Side-chain preferences of a nanobody modelled against the toxin RelE

The target is the addiction module toxin RelE from an unclassified member of the Elusimicrobiota, and the sequence used may be a single domain of the protein. The binder is a nanobody (VHH) of 113 residues.

Target sequence: MPAQLKYEDILIHAGHYFAAEWYFTAEGRVPAFDYYSVLSELDQDRFDDLIRYFCDAKPGTLMPKTFYRIEDPVHKIYALKPRDERFFTFTTLDAKIIVTNAYHKHSQQMTKADMECLETAARCKRDYLRRAKDGTYYEKR

Starting binder sequence: DVQLQASGGGSVQAGGSLRLSCVASQNISNFRRVGWYRQVPGSQRERVALIYINLINYAGSVEGRFTISRDNAKNSIYLQMNNLKPEDSAVYYCRAYDGGAYWGQGTQVTVSS

Co-folded model of the target and the binder:
């Protein structure tokens, strides 16, 4: 982990079935938190509620598509959907949901910029998986 | 059921400092998000600073001048405001959230030039 980050800084919620974490870059940036931090308190509250709902729901529970939907079936990127905000996520085999980045949905159609955000989520997932496998993502034990 | 009491406001000259305090009526150590907001009459309330667990974010207009902190042993949230400017004059509100939102009553900060 970068020197300015500790695990407690990136942990969003340790739920009954899943733990939710902010993804962070090798440089110590936290893109989804940076986005979250400028949202209205209403949208922040809704994000927090969706995270809690996801992490505390029994695995296999169907979540309404209005709250949680697949966005990239190839890379298995899902979005948590607090109102008009889209937070990209992926799950791990050790029961984590990793929140990579986000965008504001202005219309029913994804713009080129929106699709770039989805491509960014896929890159963040690849970086996470590589660094987690190499033992360079989390603190050494 | 959680009540928040904000205090520490007052009048200061530009360049001065104030420390705002917000005391909760019960343990807030497990609250995920705490923050300070401010409002000028006729305007929307704006975020000044927030703590999300241990990550901190400031509004750009106060970054480098204000410091948010929490003391879980005292059930308190603080805002140290340094190098105050007239545009910082507002009613300041503390807020805590963990499945429900709780607001303090507000404390007036007035900065004269």
């Amino acid at each position: 982990m970068p020197a300015q980050l500790k695990y407690e800084d990136i942990l969003i919620h340790a739920g009954h079935y899943f733990a939710a974490e902010w993804y962070f870059t090798a440089e110590g940036r936290v893109p989804a938190f940076d986005y979250y931090s400028v949202l209205s308190e209403l949208d922040q509250d809704r994000f927090d509620d969706l995270i809690r709902y996801f992490c505390d729901a029994k695995p296999g529970t169907l979540m309404p598509k209005t709250f949680y939907r697949i966005e990239d079936p190839v890379h298995k990127i899902y979005a948590l959907k607090p109102r008009d905000e889209r937070f990209f996520t992926f799950t791990t085999l050790d029961a984590k949901i990793i929140v990579t980045n986000a965008y504001h949905k202005h219309s029913q159609q994804m713009t080129k910029a929106d699709m770039e955000c989805l491509e960014t989520a896929a890159r963040c997932k690849r970086d996470y998986l590589r660094r987690a496998k190499d033992g360079t993502y989390y603190e050494k034990r | 059921d959680v009540q928040l009491q904000a205090s520490g406001g007052g009048s200061v000259q530009a360049g001065g400092s104030l420390r705002l305090s917000c005391v909760a009526s019960q343990n807030i150590s497990n609250f995920r998000r705490v923050g300070w907001y401010r409002q000028v009459p006729g305007s929307q309330r704006e975020r000044v600073a927030l703590i999300y667990i241990n990550l901190i974010n400031y509004a750009g207009s106060v970054e480098g001048r204000f410091t948010i902190s929490r003391d879980n042993a005292k059930n308190s949230i603080y805002l140290q405001m340094n190098n105050l400017k007239p545009e910082d004059s507002a009613v300041y509100y503390c807020r805590a959230y963990d499945g429900g939102a709780y607001w303090g009553q507000g404390t007036q900060v007035t900065v004269s030039s």

The site is mostly helical. It includes an acidic stretch of the target (E41, D45, D48 and D49), a hydrophobic group (I12, W22, F33 and Y36), the polar S37 and Q44, and a further acidic pair, E8 and D9. Residues are numbered sequentially along each chain, not by an antibody convention.

All structures and outcomes described here are computed predictions, not measurements. Each design is made from, and compared with, the best one so far, called the baseline.

(1) The first design carries R32→K in CDR1. The binder's R32 hydrogen-bonds to the backbone of target I12 and to H13, packs against H13, and lies near the like charge of target R52. With R32→K, the binder is predicted to bind about as tightly, and the baseline stands. Lysine keeps the hydrogen bonds and the unfavorable neighbor but gives up the packing, while binder Y52 loses its hydrogen bond to target D48. The two basic side chains seem largely interchangeable here.

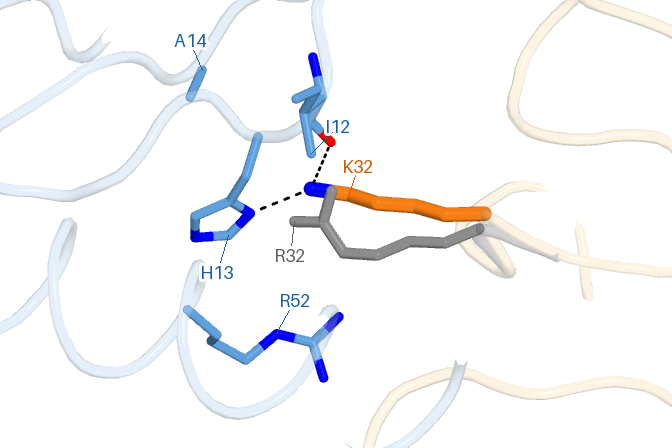
R32→K, with the old side chain in gray, the new one in orange, and target residues I12, H13, A14 and R52 in blue. Each close-up shows one of several predicted models, with close polar atoms joined by dashes; some don't hold up in repeat predictions, and the text doesn't count them.

(2) The mutation R33→A alters the next CDR1 position, where arginine forms salt bridges with target D45 and D48 and both packs against and hydrogen-bonds to Y36 and Q44. In this model, R33→A leaves the binder worse at binding the target, and it is not kept. No reliable placement of the binder emerges, so new contacts cannot be described. A methyl group offers neither reach nor charge, which probably deprives the interface of an anchor.

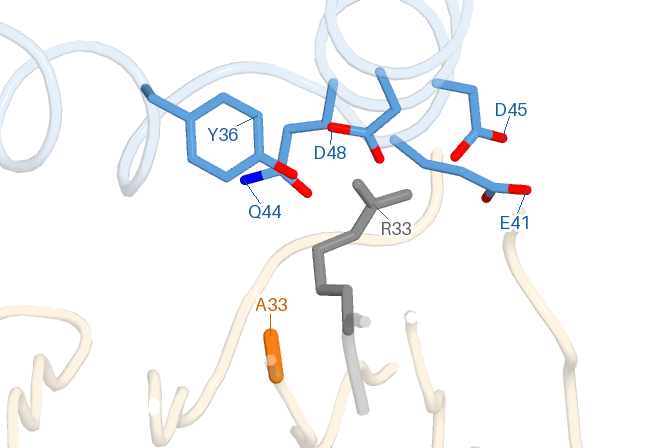
R33→A beside target residues Y36, E41, Q44, D45 and D48.

(3) In CDR2, N57→L replaces an asparagine that rests on target F33 and S37 and hydrogen-bonds to S37. Carrying N57→L, the modelled complex appears less stable than the baseline, which is retained. The binding geometry is uncertain, but leucine has no side-chain hydrogen-bonding group, and its branched bulk may fit poorly against the target's serine.

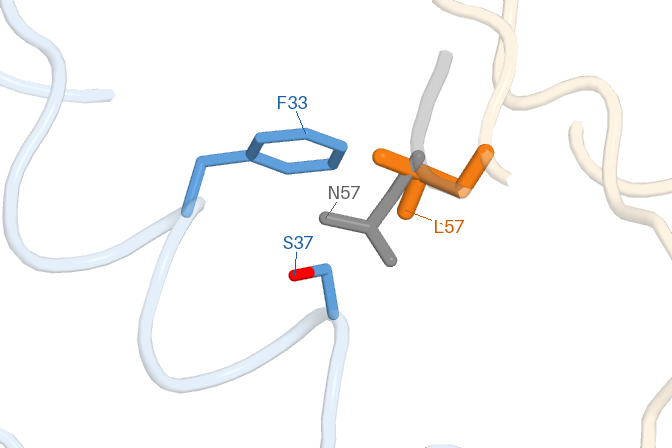
N57→L near target residues F33 and S37.

(4) The mutation L50→D changes a CDR2 leucine that lies against target S37. The prediction suggests that L50→D is unfavorable to binding, and it is set aside. Again the complex cannot be modelled with confidence. One plausible reason is the cost of stripping water from a carboxylate at a spot that had held a hydrocarbon, on a target face already rich in acids.

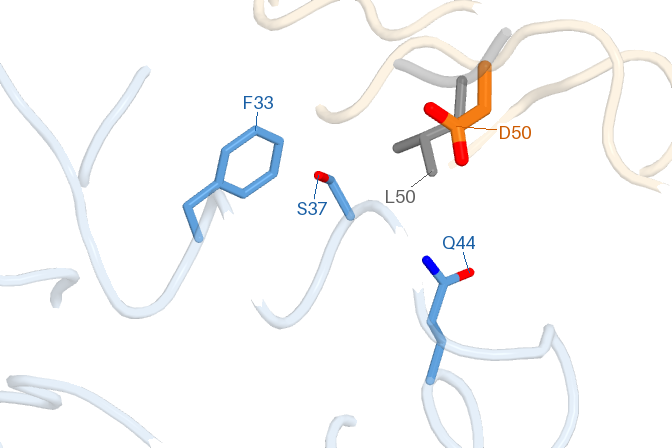
L50→D with target residues F33, S37 and Q44.

(5) With N57→S, the substitution again falls on the binder asparagine that touches target F33 and hydrogen-bonds to S37. This variant's predicted affinity rises far above that of the baseline, and it becomes the new baseline. Serine keeps the F33 contact and the hydrogen bond but no longer packs against S37. Elsewhere, the binder's framework residue R45 gains a salt bridge with target E41. Taken with the leucine result, this suggests that a small polar side chain lets the surfaces settle together while still satisfying S37.

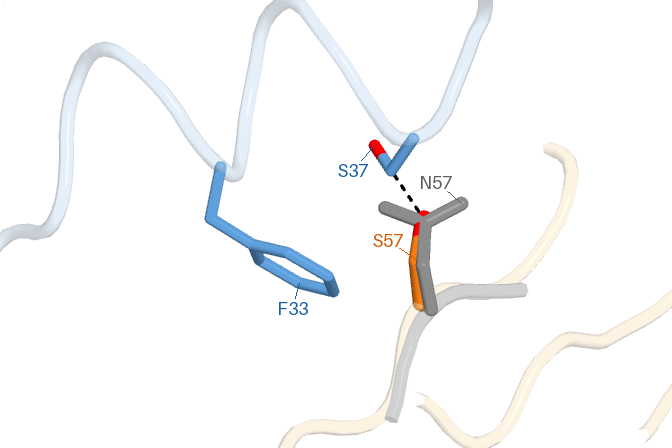
N57→S next to target residues F33 and S37.

(6) The next design introduces N54→R in CDR2, where asparagine packs against and hydrogen-bonds to target D9. The variant's computed binding parallels that of the baseline, so the mutation is not adopted. Arginine forms a salt bridge with D9 and packs along E8 and D9, but it also approaches the positive target residue K6. That repulsion, along with the cost of ordering a long side chain, may cancel the attraction.

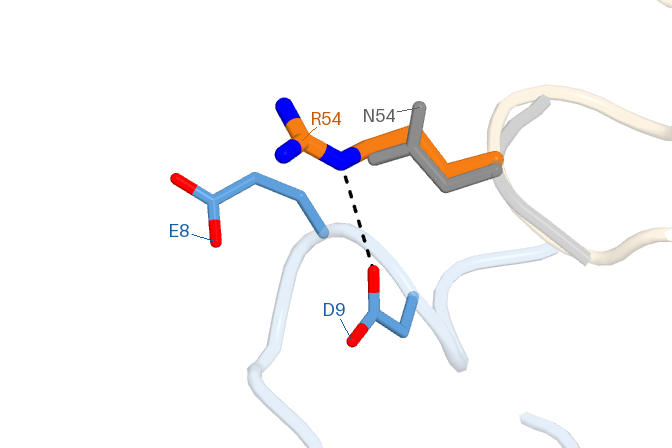
N54→R alongside target residues E8 and D9.

(7) The mutation S57→G removes the binder serine that contacts target F33 and hydrogen-bonds to S37. With S57→G, the binder is expected to bind far less tightly, and serine stays. Glycine only grazes F33 and S37, and the bridge from binder R45 to target E41 disappears. Smallness alone evidently does not suffice. Of the residues tried here, serine seems best because it is compact and still offers a hydrogen bond.

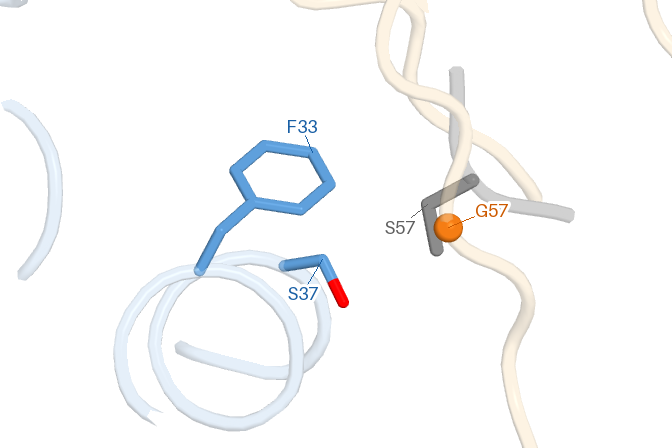
S57→G opposite target residues F33 and S37.

(8) In L55→A, the side chain shortened is a CDR2 leucine that packs against target D9 and F33. In this model, the mutation leaves the binder worse at binding the target, and leucine is retained. Alanine touches target L5 and F33 but no longer D9. Binder L50 loses its packing on target S37, binder Y52 loses target I12, and binder R32 moves away from target R52. These scattered changes suggest that leucine's bulk helps to seat the whole loop.

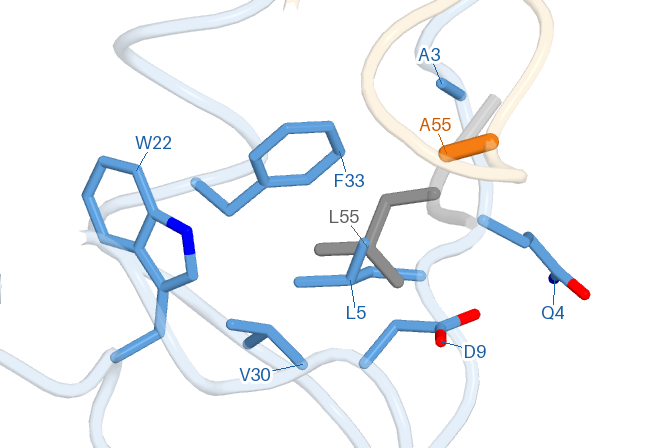
L55→A among target residues including L5, D9, W22 and F33.

(9) The mutation I53→R exchanges a CDR2 isoleucine that rests on target I12. Carrying I53→R, the predicted complex appears about as stable as the baseline, which remains unchanged. Arginine hydrogen-bonds to the backbone of target L11 and I12 in place of the hydrophobic contact, and binder R45 loses its bridge to target E41. The position seems to tolerate polar contacts, though without net benefit.

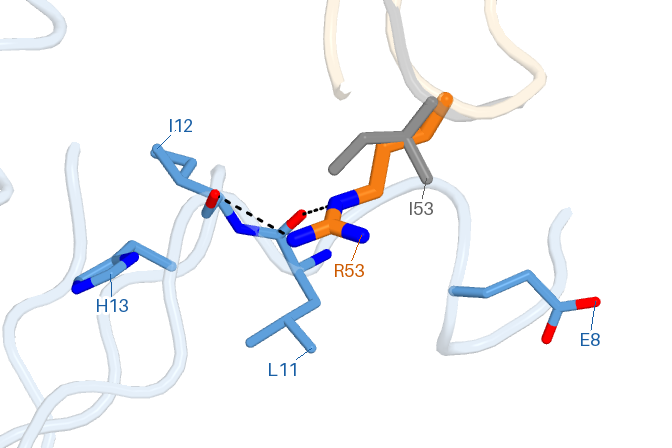
I53→R beside target residues E8, L11, I12 and H13.

(10) In CDR3, R95→K replaces an arginine that packs against target E41 and forms a salt bridge with D45. It seems from the model that R95→K is unfavorable to binding, and it is dropped. Lysine pairs with E41 instead of D45, while the bridge from binder R45 to target E41 and the packing of binder L50 on target S37 are lost. Although the charge is conserved, lysine probably cannot match the way the longer, flat-ended arginine lies along one acid and reaches the next.

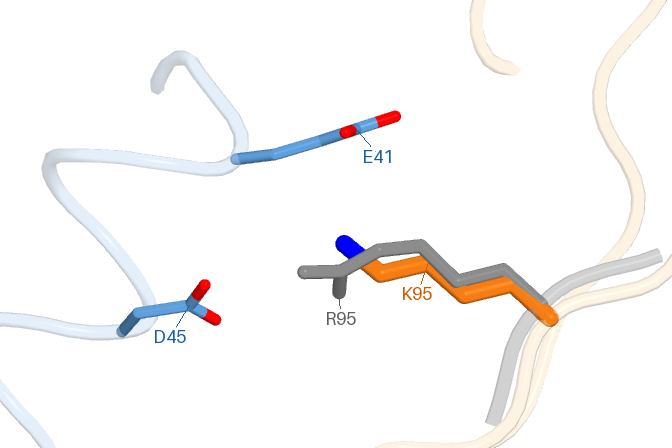
R95→K with target residues E41 and D45.

(11) The mutation R95→Q addresses the same binder arginine, which spans target E41 and D45. The variant's computed affinity sinks below that of the baseline, so arginine stays. Glutamine makes only a hydrogen bond to E41. Binder R33 also stops packing on target Y36, and binder R45 loses target E41. Neither the charged nor the neutral replacement engages D45, which points to that salt bridge as the likely value of R95.

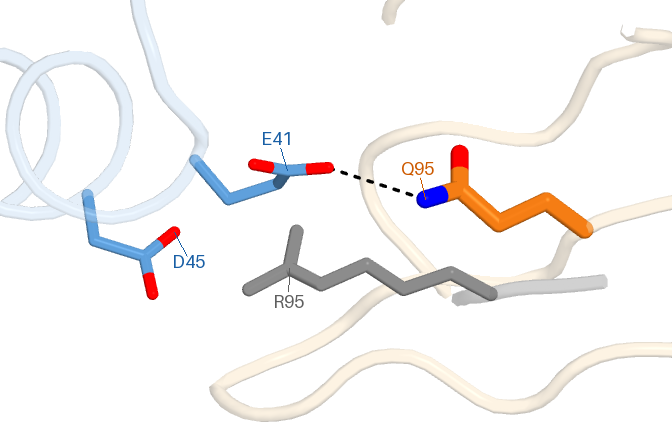
R95→Q facing target residues E41 and D45.

(12) R33→A is now made in the baseline that contains S57, where the binder's arginine still engages target Y36, Q44, D45 and D48. The variant's predicted binding underperforms the baseline by a wide margin, and it is discarded. As before, no trustworthy arrangement of the complex results. The gain at position 57 apparently cannot compensate for the loss of this arginine.

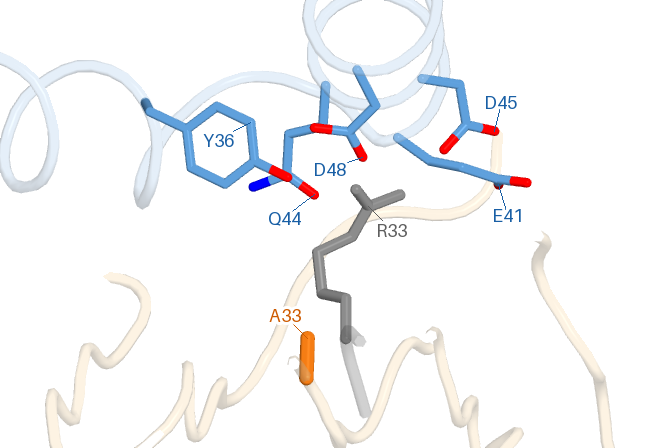
R33→A shown against target residues Y36, E41, Q44, D45 and D48.

(13) The mutation Y52→H changes a CDR2 tyrosine that sits among target I12, W22, F33 and Y36 and hydrogen-bonds to D48. With Y52→H, the binder is predicted to bind more tightly, and this design becomes the baseline. Histidine packs against I12 and Y36, keeps the bond to D48 and adds one to Y36, although it no longer packs on W22 or F33. A smaller ring with polar nitrogens may suit this boundary between aromatic and acidic surfaces better than a larger one does.

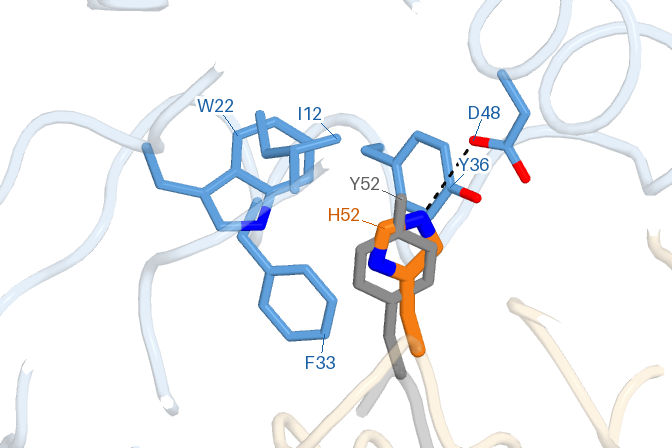
Y52→H amid target residues I12, W22, F33, Y36 and D48.

(14) The next design carries N54→D. In the current baseline, the binder's N54 hydrogen-bonds to the backbone of target E8 and packs against D9. In this model, N54→D leaves the binder worse at binding the target, and it is not carried forward. Aspartate makes only glancing contact with E8 and D9. It has almost the shape of asparagine but is negative and cannot donate a side-chain hydrogen bond, so it is probably repelled by the acids that both asparagine and arginine can engage.

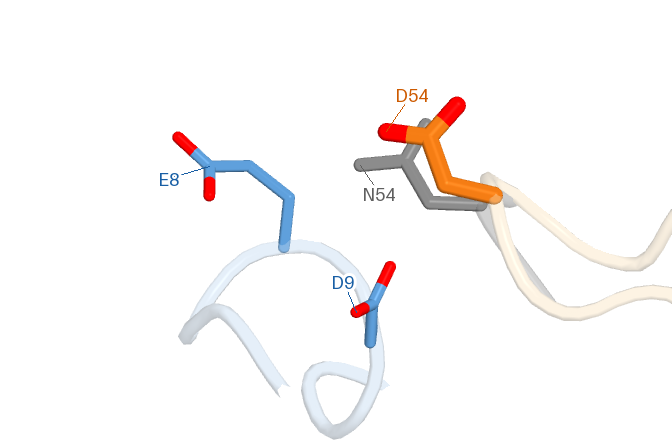
N54→D near target residues E8 and D9.

(15) The mutation L50→Y replaces a binder leucine that now packs against target F33. Carrying L50→Y, the computed complex appears far less stable than the baseline, and leucine remains. Tyrosine packs on target S37 and Q44 and hydrogen-bonds to Q44 and the S37 backbone, while binder R47 gains hydrogen bonds to target Q44 and the L39 backbone. However, position 50 leaves target F33, as does binder S57; binder H52 loses target I12, and binder R45 loses target E41. The large ring probably displaces CDR2 from the hydrophobic patch, a cost that the new polar contacts do not repay. Together with the aspartate result, this argues for a medium-sized nonpolar residue.

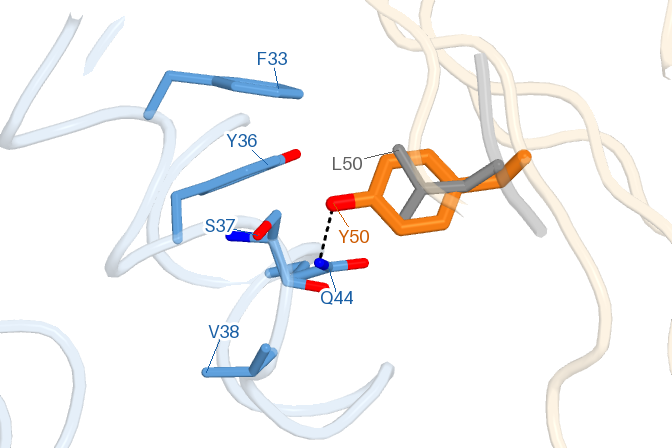
L50→Y with target residues F33, Y36, S37, V38 and Q44.

(16) In I53→V, the residue replaced is a binder isoleucine that, in the present baseline, only brushes target E8, L11 and I12. The prediction indicates that I53→V is favorable to binding, and it joins the baseline. Valine packs against I12, so the shorter branched side chain may simply seat better there than isoleucine or arginine did. The bridge from binder R45 to target E41 is lost despite the improvement, which suggests that it is dispensable.

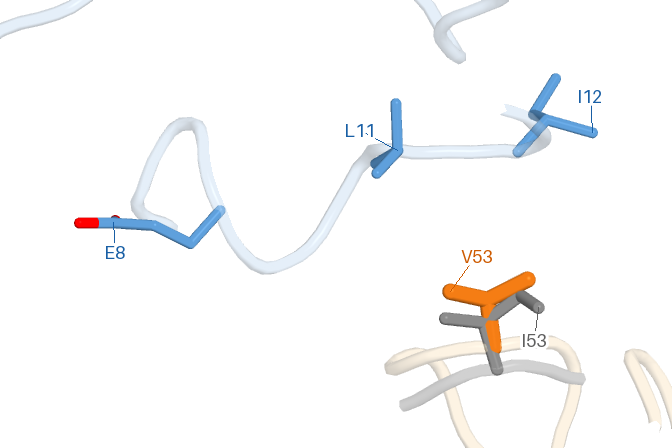
I53→V next to target residues E8, L11 and I12.

(17) The mutation R32→Y replaces the CDR1 arginine that packs against and hydrogen-bonds to target H13 while lying close to target R52. The variant's modelled affinity rises above that of the baseline, and the mutation is kept. Tyrosine leaves H13 and packs on target D48. Binder H52 exchanges contact with target I12 for F33, and binder D98 loses its salt bridge with target R52. Removing the positive charge near R52, which lysine had preserved, is a plausible source of the gain, although the new packing may also contribute.

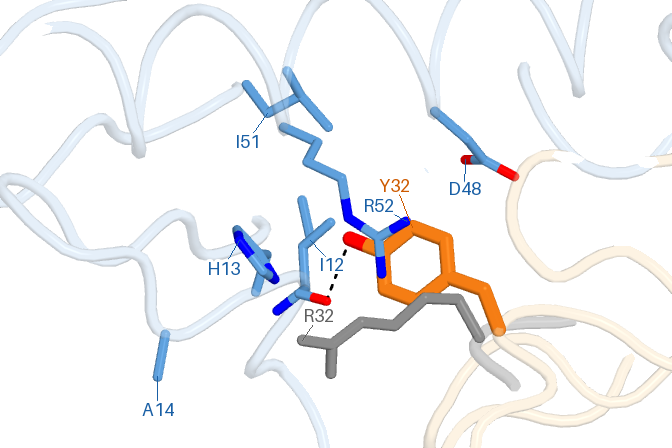
R32→Y among target residues including I12, H13, D48 and R52.

The best design overall is R32→Y + Y52→H + I53→V + N57→S. It is predicted to bind far better than the starting nanobody, and its interface is modelled with confidence.

Final binder sequence: DVQLQASGGGSVQAGGSLRLSCVASQNISNFYRVGWYRQVPGSQRERVALIHVNLISYAGSVEGRFTISRDNAKNSIYLQMNNLKPEDSAVYYCRAYDGGAYWGQGTQVTVSS

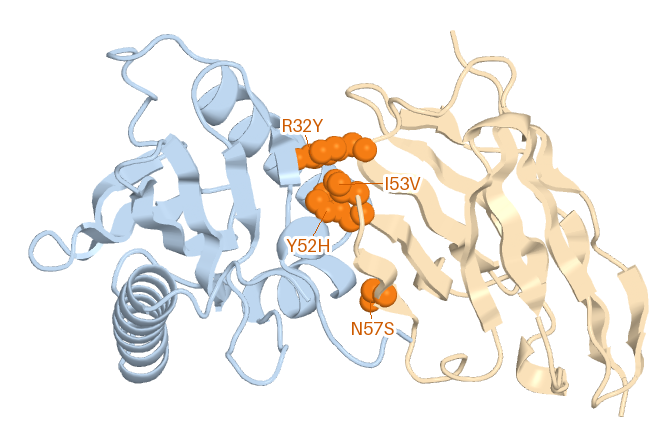
The whole final complex, with the target in pale blue, the binder in pale orange, and the side chains that differ from the start as orange spheres.

For this target, the predictions favor a binder that meets the acidic helix with arginines. Binder R33 ties target D45 and D48 to Y36 and Q44, and binder R95 spans target E41 and D45, where neither lysine nor glutamine substitutes. Binder Y97 and W103 also lie against this stretch, and R47 against target S37, but their importance is untested. At neighboring position 32, a neutral tyrosine is preferred to a positive side chain close to target R52.

Across the hydrophobic patch, the predictions favor a closely fitted CDR2. This means leucines at binder positions 50 and 55 against target F33, histidine at 52 bonding to target Y36 and D48, valine at 53 on target I12, and serine at 57 bonding to target S37. Position 54 accepts asparagine or arginine. The changes to avoid are acids at 50 or 54, a large ring at 50, alanine at 33 or 55, and leucine or glycine at 57. In these models, an added hydrogen bond or salt bridge does not by itself improve binding, and the fit of the surrounding surface appears to matter more.